# Designing a minibinder for Rpo4

The target is the archaeal DNA-directed RNA polymerase subunit Rpo4.

Target sequence: MNPQIISEEAVSIYNMSKELKKIKKRDGELNIRTKKLEEYLNSFLNLKQEQAEELEKELVKLDVPRLKEMYIKKIIDLMPSTSDELKLILNAYPITVSKKNLDKIVSVLKKYIPKETN

Starting binder sequence: GEIDPKEMLEIAEELVEKLENTEDEDEWDELLAELYKIVKIIQKILKENGPDTELRFAFLFAKILFLEAIQKYIIKQ

Predicted starting complex, target first:
């Protein structure tokens, strides 16, 4: 299984949702297919837009070497709960992140993960 | 469960291959709906069984496949 790098220009779930809202405002209504896609995206939103933007800023502030903005957006889309899961996500990209930095990223993510059950 | 996470992920990969090769919009809609069902089934099993590393990896990868299919479509709009 080889996830492919689609584009260096990152499109996150939150950005795709905003794009669909712009189309809806421009056209008055989404067509049947894009309305269905909006429903799909909404089912996977973990964070409100403001929380996702704050989380992105925190991850950028860690200044992890070679961790590009597009990778950070993908991390936020998927919200891995462990360093092993994060490593799996990042293995799709041509970067290597130390265990220490993986742990730092996960620690920041845990601030935004619900603690309702464990 | 009765369904192995590796088997579910193989089904998801087959669906993505069909999505990439189809030019029929109605078929694309149906294939995407099936991929969505796979992701939601894995998610439900995770909620019912609690943390399981292999299931969690299967969920993350299936979710990546699903979202990338949507992203490719939206970019063209």
């Amino acid at each position: 299984m080889n996830p492919q790098i689609i584009s260096e220009e990152a499109v996150s779930i939150y950005n795709m949702s905003k794009e669909l809202k712009k189309i809806k405002k421009r056209d008055g209504e989404l067509n049947i297919r894009t309305k269905k896609l909006e429903e799909y995206l909404n089912s996977f939103l973990n964070l409100k837009q403001e929380q996702a933007e704050e989380l992105e800023k925190e991850l950028v502030k860690l200044d992890v070497p070679r961790l590009k903005e597009m990778y950070i957006k993908k991390i936020i889309d998927l919200m891995p709960s462990t360093s092993d899961e994060l490593k799996l996500i990042l293995n799709a990209y041509p970067i290597t992140v130390s265990k220490k930095n993986l742990d730092k990223i996960v620690s920041v993510l845990k601030k935004y993960i619900p603690k309702e059950t464990n | 469960g009765e369904i192995d996470p590796k088997e579910m992920l193989e089904i998801a990969e087959e669906l993505v291959e069909k999505l990439e090769n189809t030019e029929d919009e109605d078929e694309w809609d149906e294939l995407l709906a099936e991929l969505y069902k796979i992701v939601k089934i894995i998610q439900k099993i995770l909620k019912e069984n609690g943390p399981d590393t292999e299931l969690r990896f299967a969920f993350l990868f299936a979710k990546i496949l699903f979202l990338e299919a949507i992203q490719k479509y939206i970019i063209k709009q």

All structures and binding outcomes here are computed predictions, not measurements.

## Trial 1

What happens when the starting binder takes E to G at position 25, L to R at 32 and I to L at 74?

The design ranks far lower. G25 loses the salt bridge to target R33, and L74 trades target M16 for I23. R32 hydrogen-bonds to target Y40 but brings charge against target L37, a possible cost.

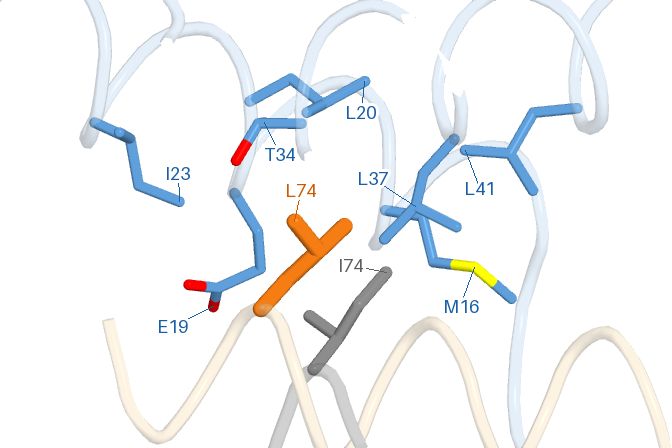
I to L at position 74 near target M16, L20 and I23, with the old side chain gray, the new orange and the target blue. Throughout, dashed lines are the polar contacts of just the one model drawn; a bond that most other predictions lack is treated as absent in the text.

## Trial 2

How do E to Q at position 25, Y to W at 36 and L to H at 60 fare?

They are predicted to be tolerated, and the start remains the running best. Q25 replaces the salt bridge to target R33 with a hydrogen bond. W36 keeps its packing but loses the hydrogen bond to target S43, while H60 gains one to target E85.

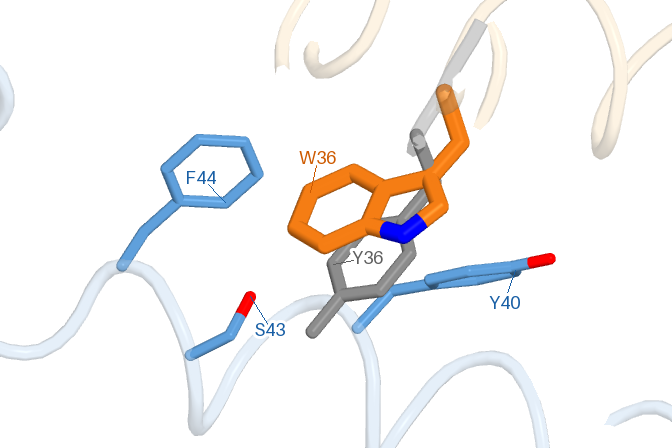
Y to W at position 36, with target Y40, S43 and F44.

## Trial 3

What follows from K to L at position 63, L to F at 67 and I to Y at 75?

This design ranks higher and becomes the running best. On binder helix 3, L63 meets target F44 and L78 without lysine's charge. F67 reaches beyond target I13 to L41 and F44, and Y75 settles against target V11 and E19. Fuller hydrophobic packing may explain their joint gain.

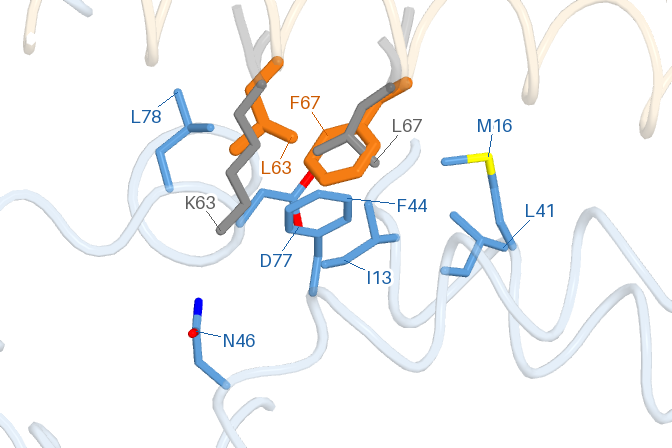
L to F at position 67 and K to L at 63, with target I13, L41, F44 and L78.

## Trial 4

What about L to E at position 32, L to F at 60 and L to N at 63?

They are expected to reduce affinity sharply. E32 leaves target Y40 for L37, and N63 loses target F44. F60 adds target L88, but polar side chains probably suit the other two hydrophobic sites poorly.

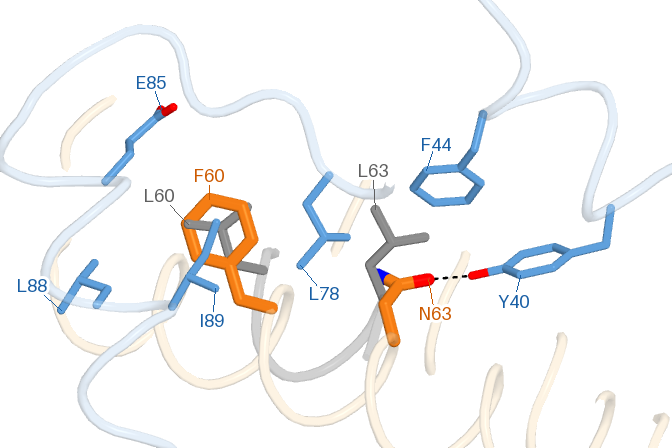
L to F at position 60 and L to N at 63, with target F44, L78 and L88.

## Trial 5

Where do F to S at position 66, K to E at 72 and Y to D at 73 leave the design?

It is far inferior by the score. Small S66 loses target F44. D73 forms a salt bridge with target R33, but binder D29 loses its own to that residue. Position 72 has no lasting contact, so the missing rings are likelier causes.

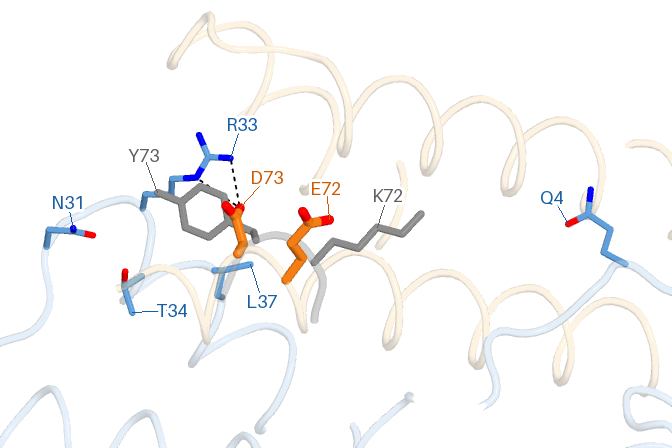
Y to D at position 73 and K to E at 72, with target R33 and L37.

## Trial 6

What comes of E to S at position 25, F to Y at 57 and L to I at 60?

The rank hardly moves, and the edits are not kept. S25 gives up the salt bridge to target R33, suggesting it is dispensable. Y57 only grazes target L88, which I60 picks up while leaving target L78 and E85.

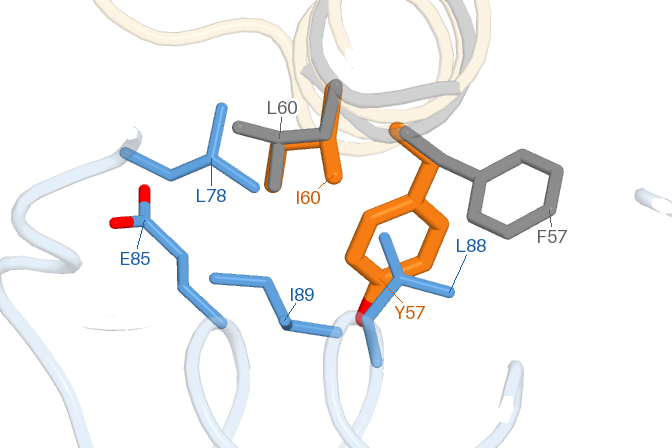
L to I at position 60 and F to Y at 57, with target L78, L88 and I89.

## Trial 7

How does the binder respond to A to R at position 33, F to L at 67 and I to M at 70?

It ranks lower. L67 gains target M16 but loses L41 and F44, plausibly for lack of the ring's reach. M70 keeps isoleucine's partners, and binder position 33 still only brushes target Y40.

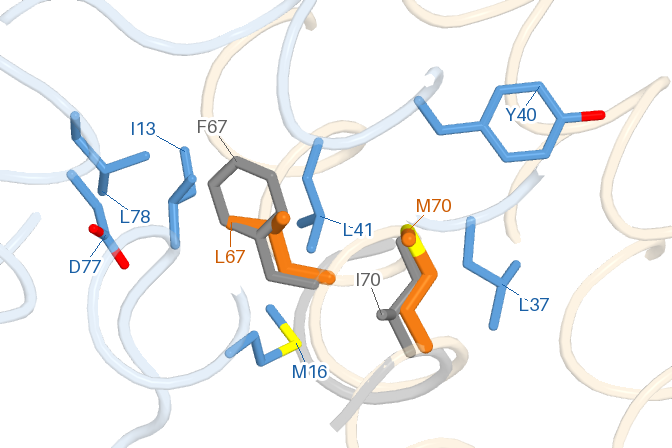
F to L at position 67 and I to M at 70, with target I13, M16 and L41.

## Trial 8

What do A to G at position 33, F to W at 66 and I to M at 70 do?

Together they are predicted to be very damaging. W66 retains target Y40 and F44, but M70 loses target Y40 and L41. Flexible glycine may also destabilize binder helix 2.

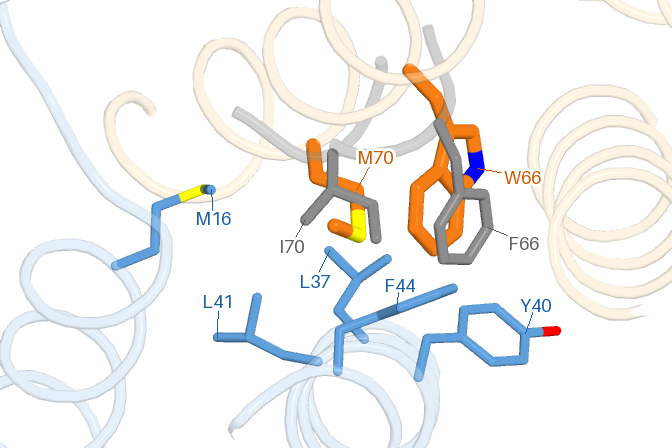
I to M at position 70 and F to W at 66, with target L37, Y40, L41 and F44.

## Trial 9

What is the effect of I to W at position 70, K to R at 72 and Y to L at 75?

A large drop in affinity is expected. W70 exchanges target Y40 for M16 and may be too bulky here. L75 leaves target V11 and E19 for M16, while R72 finds no steady partner.

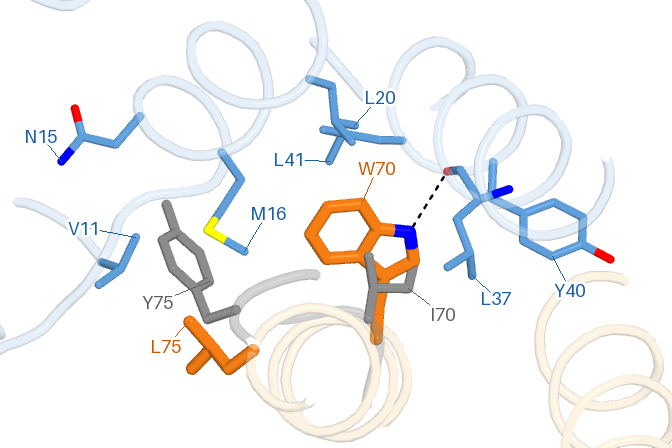
I to W at position 70 and Y to L at 75, with target V11, M16 and Y40.

## Trial 10

How do Y to H at position 36, V to L at 39 and Q to K at 43 compare with the running best?

The result is superior by the score and takes its place. On binder helix 2, H36 keeps target Y40 and F44 and adds a hydrogen bond to target S43. The larger L39 stays against target F44, now joined by K43, perhaps covering that ring more fully.

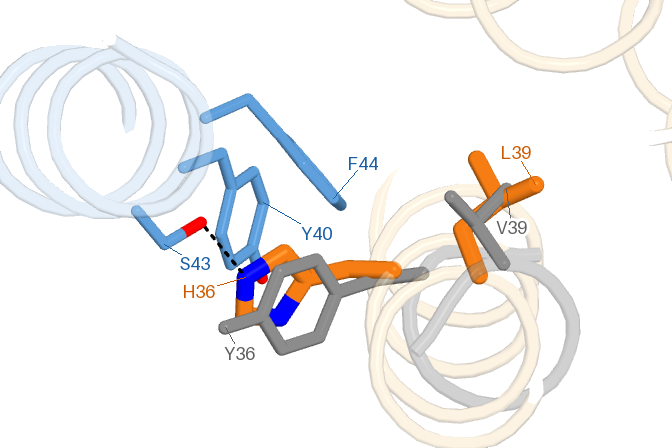
Y to H at position 36 and V to L at 39, with target Y40, S43 and F44.

## Trial 11

What happens with F to Y at position 61, L to F at 65 and Y to W at 75?

The design ranks lower. W75 adds target M16, but Y61 shifts from target I6 to M1 and P3, and F65 loses target I5. Leaving those isoleucines may outweigh the added contact.

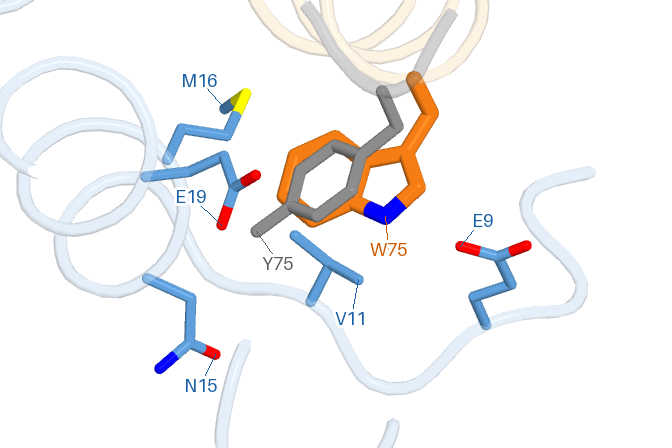
Y to W at position 75, with target V11, M16 and E19.

## Trial 12

What about A to G at position 33, Y to H at 73 and I to Y at 74?

They are predicted to be strongly damaging. H73 replaces packing against target R33 and L37 with a hydrogen bond to that arginine. Y74 abandons target M16, E19 and L20 for L37, suggesting its ring fits isoleucine's site badly.

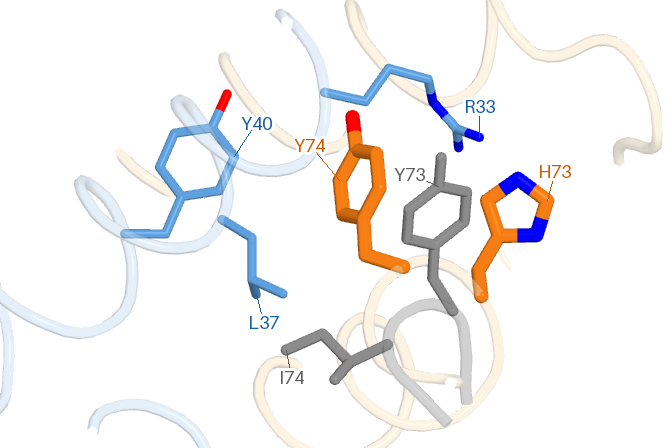
I to Y at position 74 and Y to H at 73 near target R33 and L37, with the old binder overlaid on the new pose.

## Trial 13

How do E to Q at position 20, E to D at 68 and Q to N at 77 fare?

They rank about level with the running best, which stays. Shorter D68 loses the hydrogen bond to the target S7 backbone, and N77 loses target R26, so both links seem optional. Position 20 remains outside the interface.

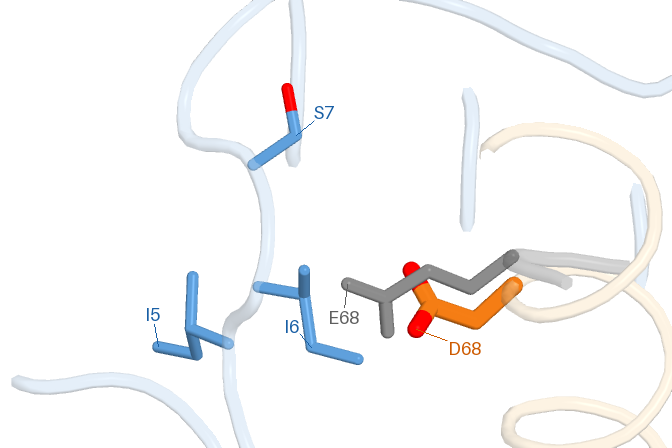
E to D at position 68, with target I5, I6 and S7.

## Trial 14

What follows from H to G at position 36, L to A at 60 and E to D at 68?

Affinity is expected to fall. G36 loses target Y40 and S43 and scarcely reaches F44, while A60 loses target I89. Since D68 appears tolerated in trial 13, these two truncations are likelier causes.

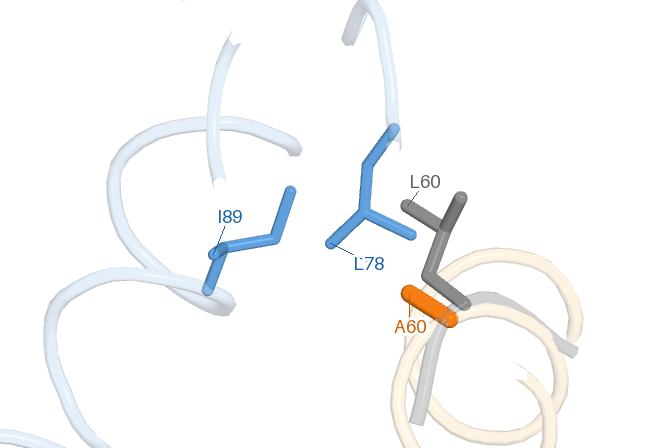
L to A at position 60, with target L78 and I89.

## Trial 15

Where do H to F at position 36, L to A at 39 and L to I at 60 place the design?

It ranks much lower. F36 cannot hydrogen-bond to target S43, and I60 trades target L78 for L88. Similar changes appear tolerated earlier, which casts suspicion on A39: it still touches target F44 but offers less surface.

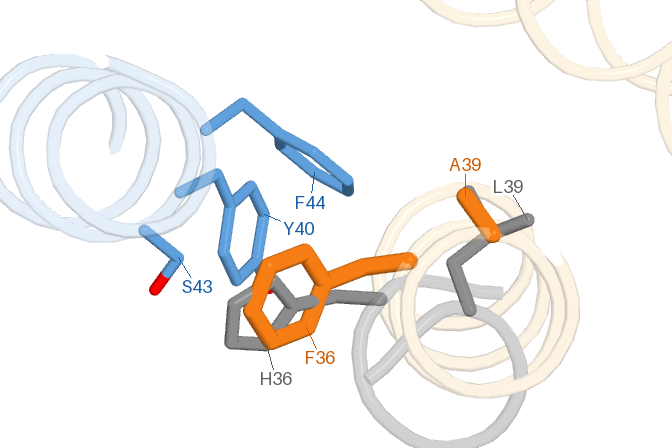
H to F at position 36 and L to A at 39, with target Y40, S43 and F44.

## Trial 16

What comes of E to L at position 20, E to Q at 25 and Y to F at 75?

The set is predicted to be tolerated but is not carried forward. F75 keeps target V11 and E19 and adds M16, so the hydroxyl seems unnecessary. Q25 rests against target R33 without a salt bridge, and binder L20 makes no lasting contact.

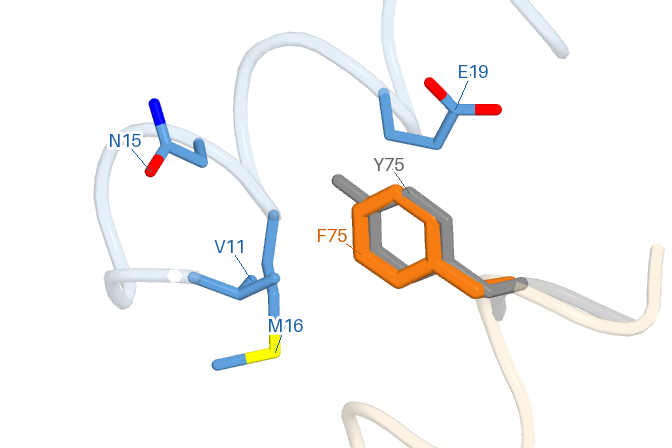
Y to F at position 75, with target V11, M16 and E19.

## Trial 17

What do L to A at position 32, F to A at 67 and Y to R at 75 do?

They leave the design far inferior by the score. A32 hardly reaches target Y40, and A67 loses target L41 and F44. R75 swaps target V11 and E19 for a salt bridge to target E9, apparently too little compensation.

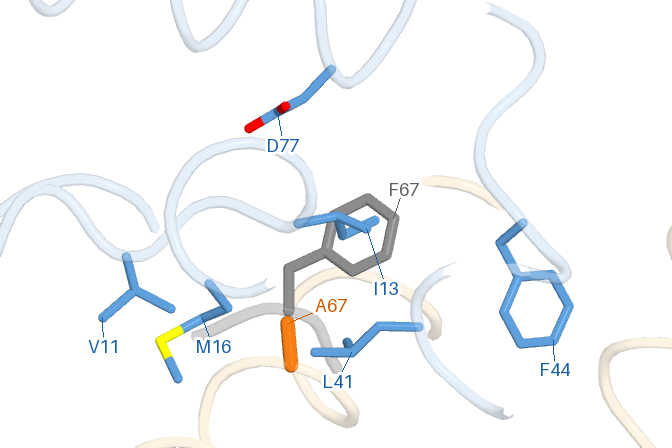
F to A at position 67, with target I13, L41 and F44.

## Trial 18

How does the binder respond to F to K at position 61, L to K at 63 and Q to Y at 71?

It ranks lower. K61 leaves target I6 for L88, and Y71 moves its hydrogen bond from target E9 to the S7 backbone. K63 bonds to the target N118 backbone but puts charge back beside target F44 and L78, a plausible penalty.

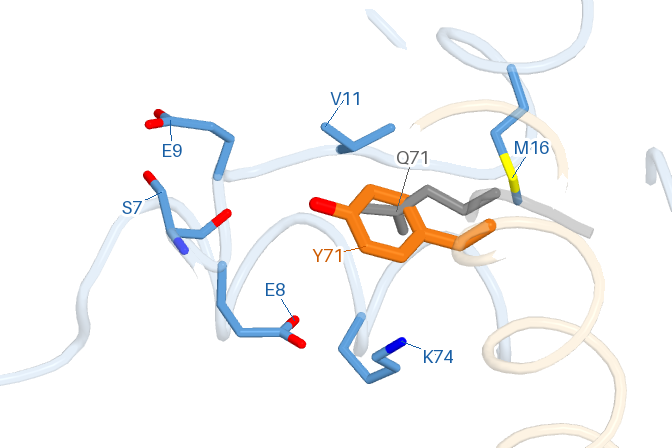
Q to Y at position 71, with target S7, E9, V11 and M16.

## What this target wants

The best design comes from trial 10, includes the edits of trial 3, and ranks far higher than the start, with a confidently predicted interface.

Final binder sequence: GEIDPKEMLEIAEELVEKLENTEDEDEWDELLAELHKILKIIKKILKENGPDTELRFAFLFALILFFEAIQKYIYKQ

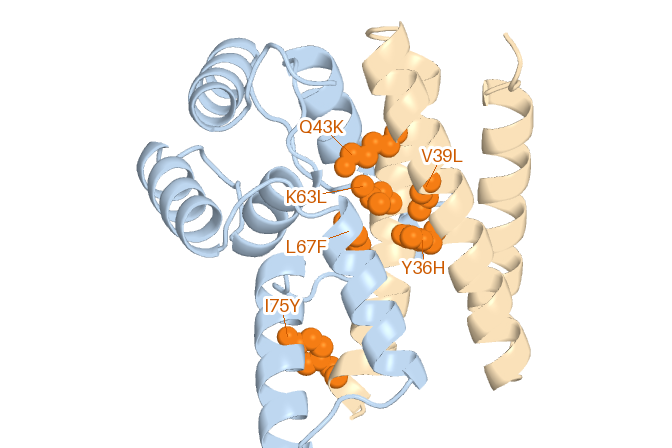
The final complex, with the target pale blue, the binder pale orange and side chains that differ from the start as orange spheres.

The predictions favor hydrophobic cover over target L37, Y40, L41, F44 and L78, supplied by binder L32, L39, L63 and I70 and the rings of F66, F67 and Y73. Binder H36 and K43 border this patch. Toward target V11, M16 and L20, they favor isoleucine at binder position 74 and tyrosine or phenylalanine at 75.

Polar links from binder positions 25, 68 and 77 look replaceable. The predictions argue against charge at 32 or 63, shrinking 39, 66, 67 or 73, bulky rings at 70 or 74, and glycine in helix 2. Because every trial combines edits, each single-position preference remains an inference.